# Fitting a nanobody to tenascin

The nanobody covers a patch of beta strands and adjoining loops on tenascin, an extracellular matrix protein. This surface mixes exposed backbone with aliphatic, aromatic, polar and acidic side chains.

Target sequence: MRLDAPSQIEVKDVTDTTALITWMPPSQPVDGFELTYGIKDVPGDRTTIDLTEDENQYSIGNLKPDTEYEVSLISRRGDMSSNPAKETFTTGLAAALEHHHHHH

Starting nanobody: QVQLVESGGGLVQPGGSLRLSCAASRSTSSFQFTGWYRQAPGKERESVASHQYRVPPNYADSVKGRFTISRDNAKNTVYLQMNSLKPEDTAVYYCTTLLRGGGPASWGQGTQVTVSS

The two are predicted to dock like this:
Amino acid sequence: MRLDAPSQIEVKDVTDTTALITWMPPSQPVDGFELTYGIKDVPGDRTTIDLTEDENQYSIGNLKPDTEYEVSLISRRGDMSSNPAKETFTTGLAAALEHHHHHH
Amino acid sequence: QVQLVESGGGLVQPGGSLRLSCAASRSTSSFQFTGWYRQAPGKERESVASHQYRVPPNYADSVKGRFTISRDNAKNTVYLQMNSLKPEDTAVYYCTTLLRGGGPASWGQGTQVTVSS
């Protein structure tokens, strides 16, 4: 008995402090997903979020600028979990906040 | 798009308290992330307090136990309660938010907090 991981994991709209994670759920029925992220190669500071079967994206805030992150996604059904699907991304350089809010 | 307007900054003595408000032009129930950042002169901006969908509130170590983030959905307002203020808390404080479903982050214009020693 095998549970497939989510596919087509993408990291979009990356800024200095935010990112949008999207994925395609597997064709098998699932109860939900487990999203984990943290700074790459720093295993002790991870954030894990449980998501429902109807969710296929998650916007992450409060990221450190100019920092490489790892994101991992697991499908869940009952006591079964898939292998993790993983991606990495790097946040942008920090920018002065006063310059971000110039009027149009 | 979300407009954010901070208020509640000012001059306060060490040990004092301030409550910052961030009024939003849209329902705060649609926010994926709300956060408070600060930037002191000559320093990089830093996250102070944040609350993300399905994650407990997070605080910088320097403010844990003194600052509390909260919101009032009836008023579409996010708050930062700042107690036991210290001179090192002097900075411009900004609120920021992301909507559920993504899109660009919104930032307020900032409010100055000055804690005189």

All structures and binding changes here are computed predictions, not measurements. Numbering is sequential along each chain and follows no antibody scheme. Residues belong to the binder unless labelled as the target's.

At the start, CDR1 meets target S59, G61 and N62, CDR2 reaches across target I49, E55 and Y58, and CDR3 touches target T18 and S59. Each variant is built on the baseline, meaning the best design so far.

## CDR2 and CDR3 along the target's strands

The predicted binding call for S50Y, Q52F, L99S and G102A together is a large loss. In the baseline's CDR2, S50 hydrogen-bonds to target N62, and Q52 to target Y37, Y58 and the G61 backbone. In CDR3, L99 grazes target S59 and the G102 backbone bonds to it. Phenylalanine cannot reproduce glutamine's bonds, but the variant has no reliable pose, and no single substitution can be blamed.

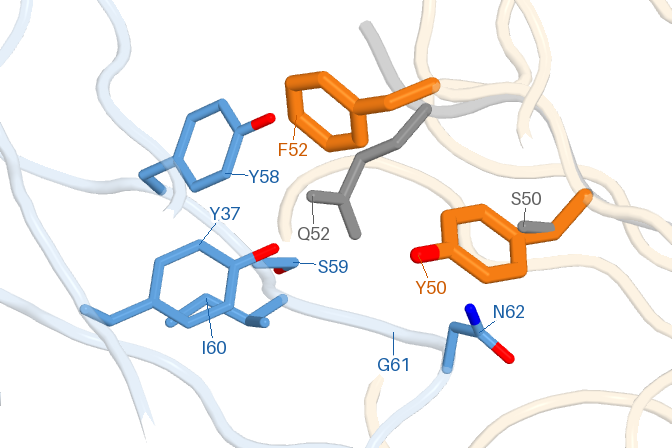
Q52F and S50Y are laid onto the earlier pose, with old side chains gray, new ones orange, and target residues including Y37, Y58 and N62 blue. Only one of the repeated predictions is pictured each time, with dashes for its possible hydrogen bonds; some don't hold up in repeat predictions, and the text doesn't count them.

Swapped into the baseline, G103A boosts predicted binding and is carried forward. This CDR3 glycine only brushes target D13, and alanine finds no steady partner, while R54 loses its salt bridge to target E55. The contacts do not explain the gain, though alanine may restrain the loop.

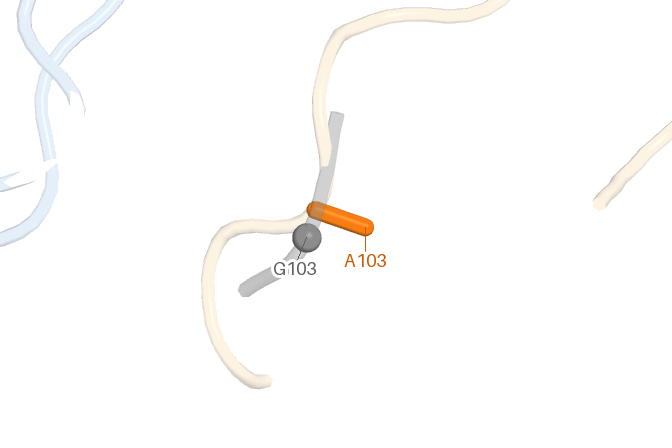
G103A is shown with no target residue near enough to draw.

If Y53R is tested, it should come out behind the baseline. The CDR2 tyrosine hydrogen-bonds to target E55 and rests against target Y58. Arginine keeps the backbone bond to target Y58 but gives up that packing, and both R53 and R54 form salt bridges with target E55. In this setting, charge pairing apparently fails to repay the lost aromatic contact.

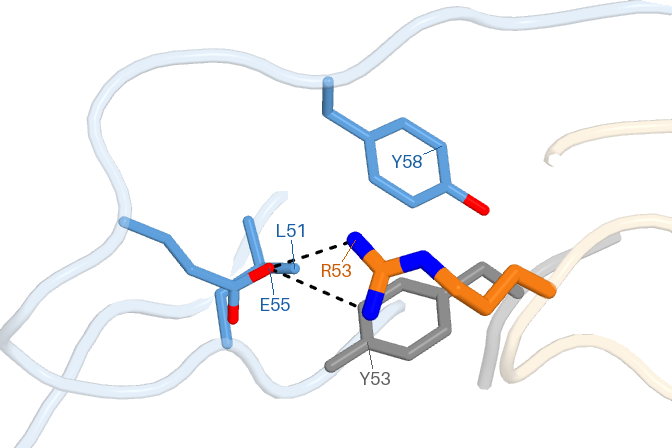
Y53R is shown with target L51, E55 and Y58.

Between the baseline and a variant carrying F33W, R54K, L98H and R100K, the better predicted binder is the baseline, by far. The substitutions span all the CDRs. Beforehand, F33 lies against target G61 and N62, R54 against target I49, and L98 against target T18 and S59, while R100 has no stable contact. The variant cannot be placed with confidence, leaving the cause unresolved.

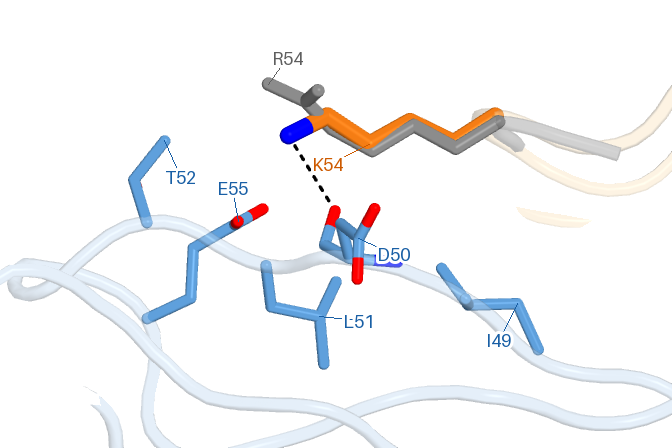
R54K is shown with target I49, D50 and E55.

Modeling suggests that with Q52L the binder loses a great deal of affinity. Q52 sits against target Y58 and I60 while bonding to target Y37, Y58 and the G61 backbone. Leucine is similar in size but has no polar group, and no dependable pose emerges. Because this substitution comes alone, it points to the amide's hydrogen bonds as an anchor.

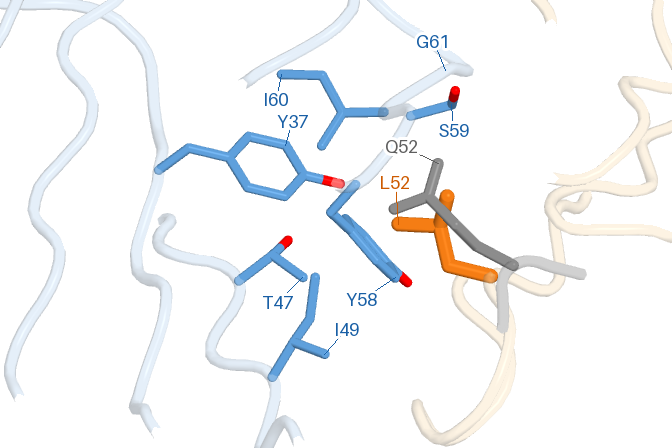
Q52L is shown with target Y37, Y58, I60 and G61.

For S50T, Y53F, G101L and G102N together, the computed call is a large loss. In the baseline, S50 bonds to target N62, Y53 to target E55, and the G102 backbone to target S59, while G101 skims the nearby surface. Removing the tyrosine hydroxyl or crowding CDR3 could matter, but the variant yields no trustworthy pose to examine.

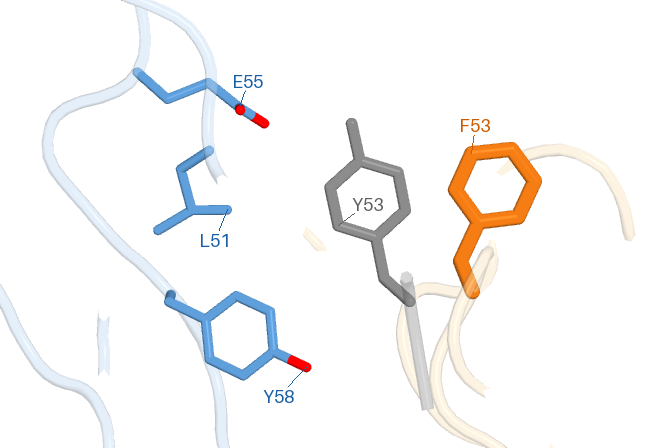
Y53F is laid onto the earlier pose beside target L51, E55 and Y58.

Introduced alone, R54K improves predicted binding and joins the baseline. Arginine at this stage only leans on target I49. Lysine keeps that contact and adds a hydrogen bond to the target D50 backbone and a salt bridge to target E55, perhaps because its compact charged tip fits better. The earlier failed combination included R54K, which shows how a group can hide a useful substitution.

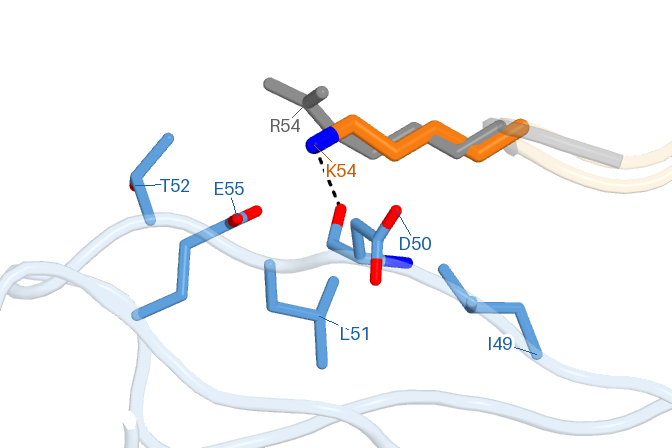
R54K is shown beside the target stretch from I49 to T52, along with target E55.

Tested together, Y53L and L98S should fall behind the baseline. Y53 engages target E55 and Y58, and L98 lies against target T18 and S59. Neither replacement holds a steady contact, and the binder adopts a different pose. Shrinking both side chains plausibly removes support from CDR2 and CDR3 at once.

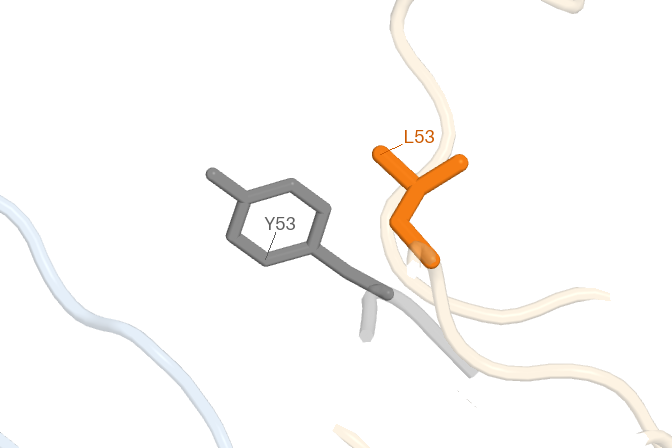
Y53L is shown with the old binder laid onto the new pose and no target residue within drawing range.

Of the baseline and the variant with S50N and Y53H, the baseline is expected to bind far better. N50 still touches target N62 but lacks serine's hydrogen bond. H53 retains only the backbone bond to target Y58, losing its packing there and its hold on target E55. A new salt bridge from R100 to target E55 and a G101 backbone bond to target S59 apparently cannot compensate.

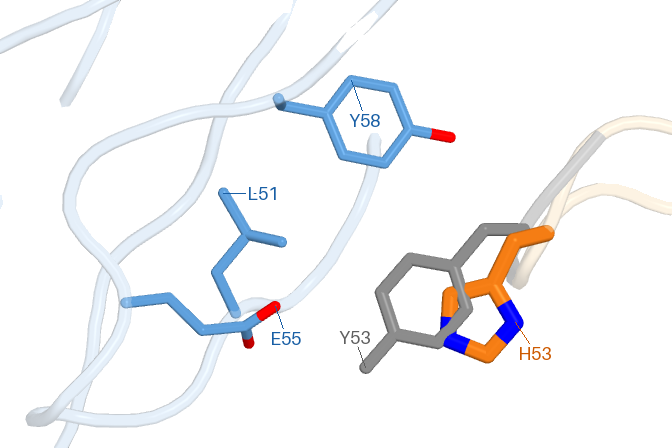
Y53H is shown with target L51, E55 and Y58.

Modeling suggests that Y53R with N58F gains affinity, and both are kept. R53 again trades tyrosine's packing for a salt bridge to target E55, preserving the backbone bond to target Y58. Further along CDR2, F58 settles against target N62, which N58 only grazes, and S50 loses contact there. Since Y53R alone falls behind, the new ring may be the difference. However, the baseline now also carries K54, so N58F is not isolated.

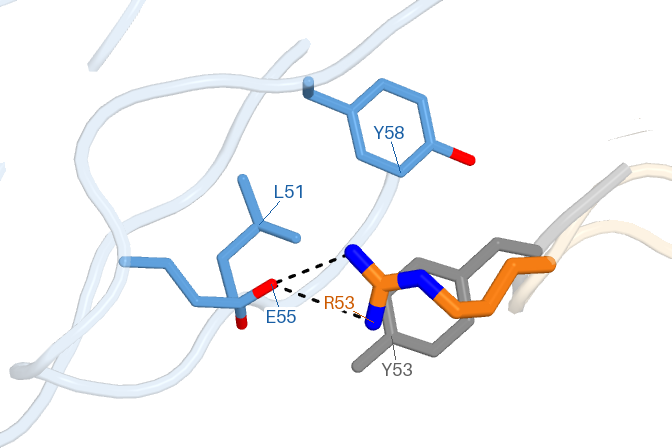
Y53R is shown beside target L51, E55 and Y58.

The predicted call for K54G with G102E is a loss. Glycine gives up lysine's packing on target I49, its bond to the target D50 backbone and its salt bridge to target E55. In CDR3, E102 and G101 gain backbone bonds to target S59. Losing the lysine is a plausible cause, though the added acid may contribute.

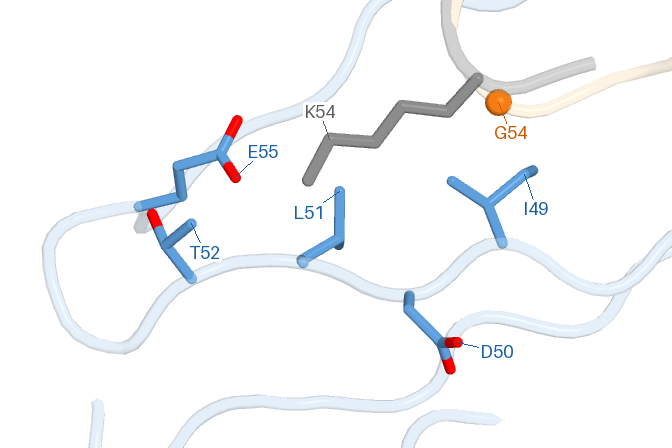
K54G is shown with target I49, D50 and E55.

## The loops facing target Q57 and S59

Swapped in together, Q32N, P57E, G101Y and P104G boost predicted binding, and all are carried forward. In CDR1, N32 keeps glutamine's contacts with target Y58 and the S59 backbone and adds a bond to the target S59 side chain. In CDR3, Y101 lies against target Q57, which glycine scarcely reaches. Positions 57 and 104 have no steady contact before or after. L98 takes over from Q52 against target I60, and the L99 backbone bonds to target S59. A closer fit along this strand may explain the gain, but no substitution earns individual credit.

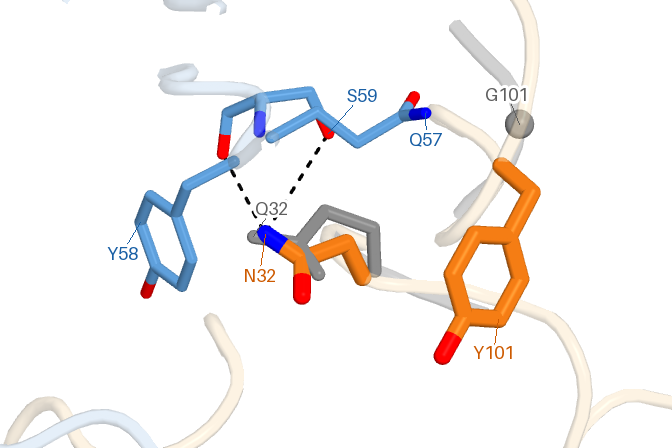
Q32N and G101Y are shown with target Q57, Y58 and S59.

If R100I is tested, it should come out about level with the baseline, which keeps R100. The CDR3 arginine only brushes target Q57, whereas isoleucine bonds to it through the backbone. The side chain here seems to contribute little.

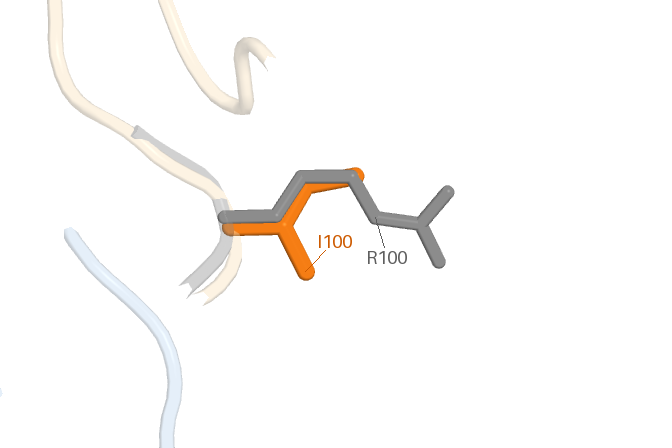
R100I is shown with no target residue close enough to include.

## Packing around target I49, N62 and T18

Of the baseline and the V55F variant, the baseline is the far better predicted binder. V55 in CDR2 nestles against target T47 and I49, and with phenylalanine no reliable pose is found. Both side chains are hydrophobic, so the ring's size or shape is the likely problem.

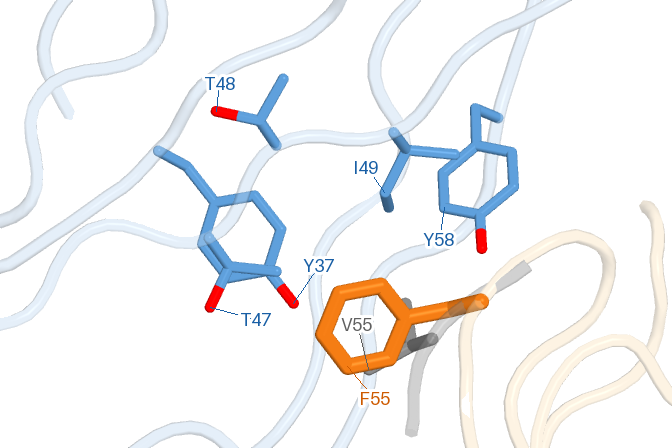
V55F is shown with target Y37, T47, I49 and Y58.

Modeling suggests that with F33Y the binder retains about the same affinity, so F33 stays. Either ring at this CDR1 position covers target G61 and N62, and the added hydroxyl finds no bonding partner on the target.

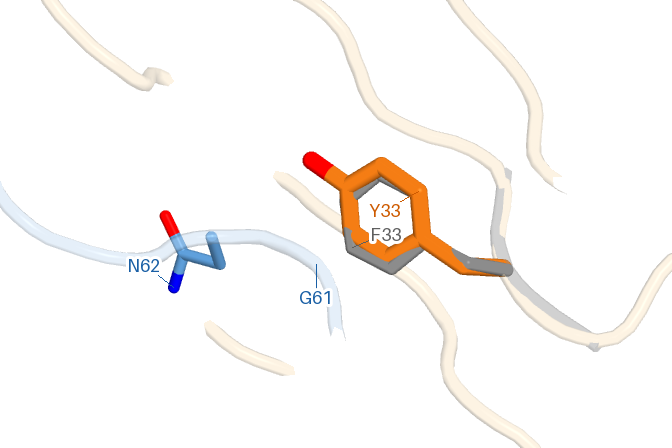
F33Y is shown with target G61 and N62.

The computed call for L98P is a large loss. Leucine in CDR3 spans target T18, S59 and I60, but proline reaches only target T18. The L99 bond to target S59 and the Y101 contact with target Q57 also vanish, suggesting that proline distorts the loop. New contacts from F33, R45 and Q52 do not rescue it, and L98 stays.

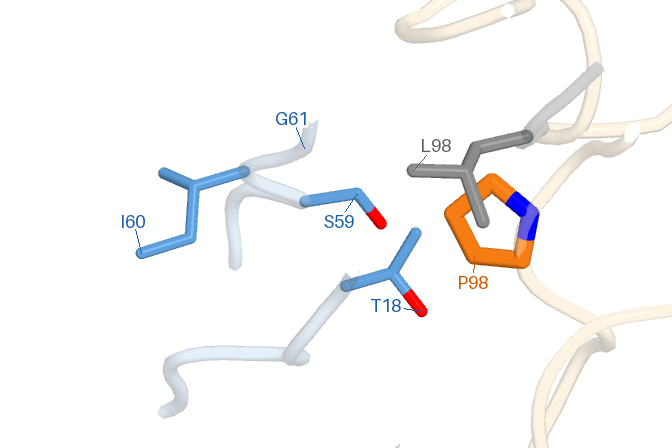
L98P is shown with target T18, S59, I60 and G61.

## The whole interface

The best design carries Q32N, Y53R, R54K, P57E, N58F, G101Y, G103A and P104G, and is predicted to bind far better than the start, in a confidently modelled pose.

Final nanobody: QVQLVESGGGLVQPGGSLRLSCAASRSTSSFNFTGWYRQAPGKERESVASHQRKVPEFYADSVKGRFTISRDNAKNTVYLQMNSLKPEDTAVYYCTTLLRYGAGASWGQGTQVTVSS

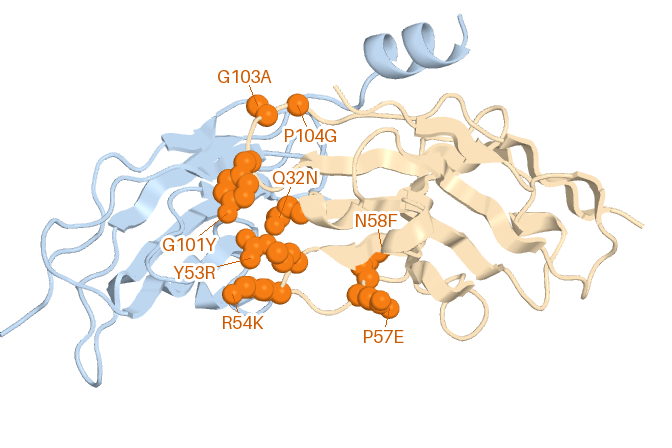
The final complex shows the target in pale blue and the binder in pale orange, with side chains that differ from the start as orange spheres.

The predictions favor a polar center bordered by well-fitted packing. Glutamine at 52 bonds to target Y37, Y58 and the G61 backbone, while an amide at 32 and the CDR3 backbone hold the strand around target S59. Around them, the favored side chains are a small hydrophobe at 55, leucine at 98, and phenylalanine or tyrosine at 33. Rings at 58 and 101 cover target N62 and Q57, though both are supported only in combinations.

Near target D50 and E55, the predictions favor lysine at 54, with arginine at 53 succeeding only alongside K54 and F58. Framework residues Y37, R45 and S47 also touch the target but remain untested. The substitutions to avoid are a nonpolar residue at 52, a bulky ring at 55 and proline at 98. Replacing S50 or G102 also calls for caution, since every combination that does so falls behind.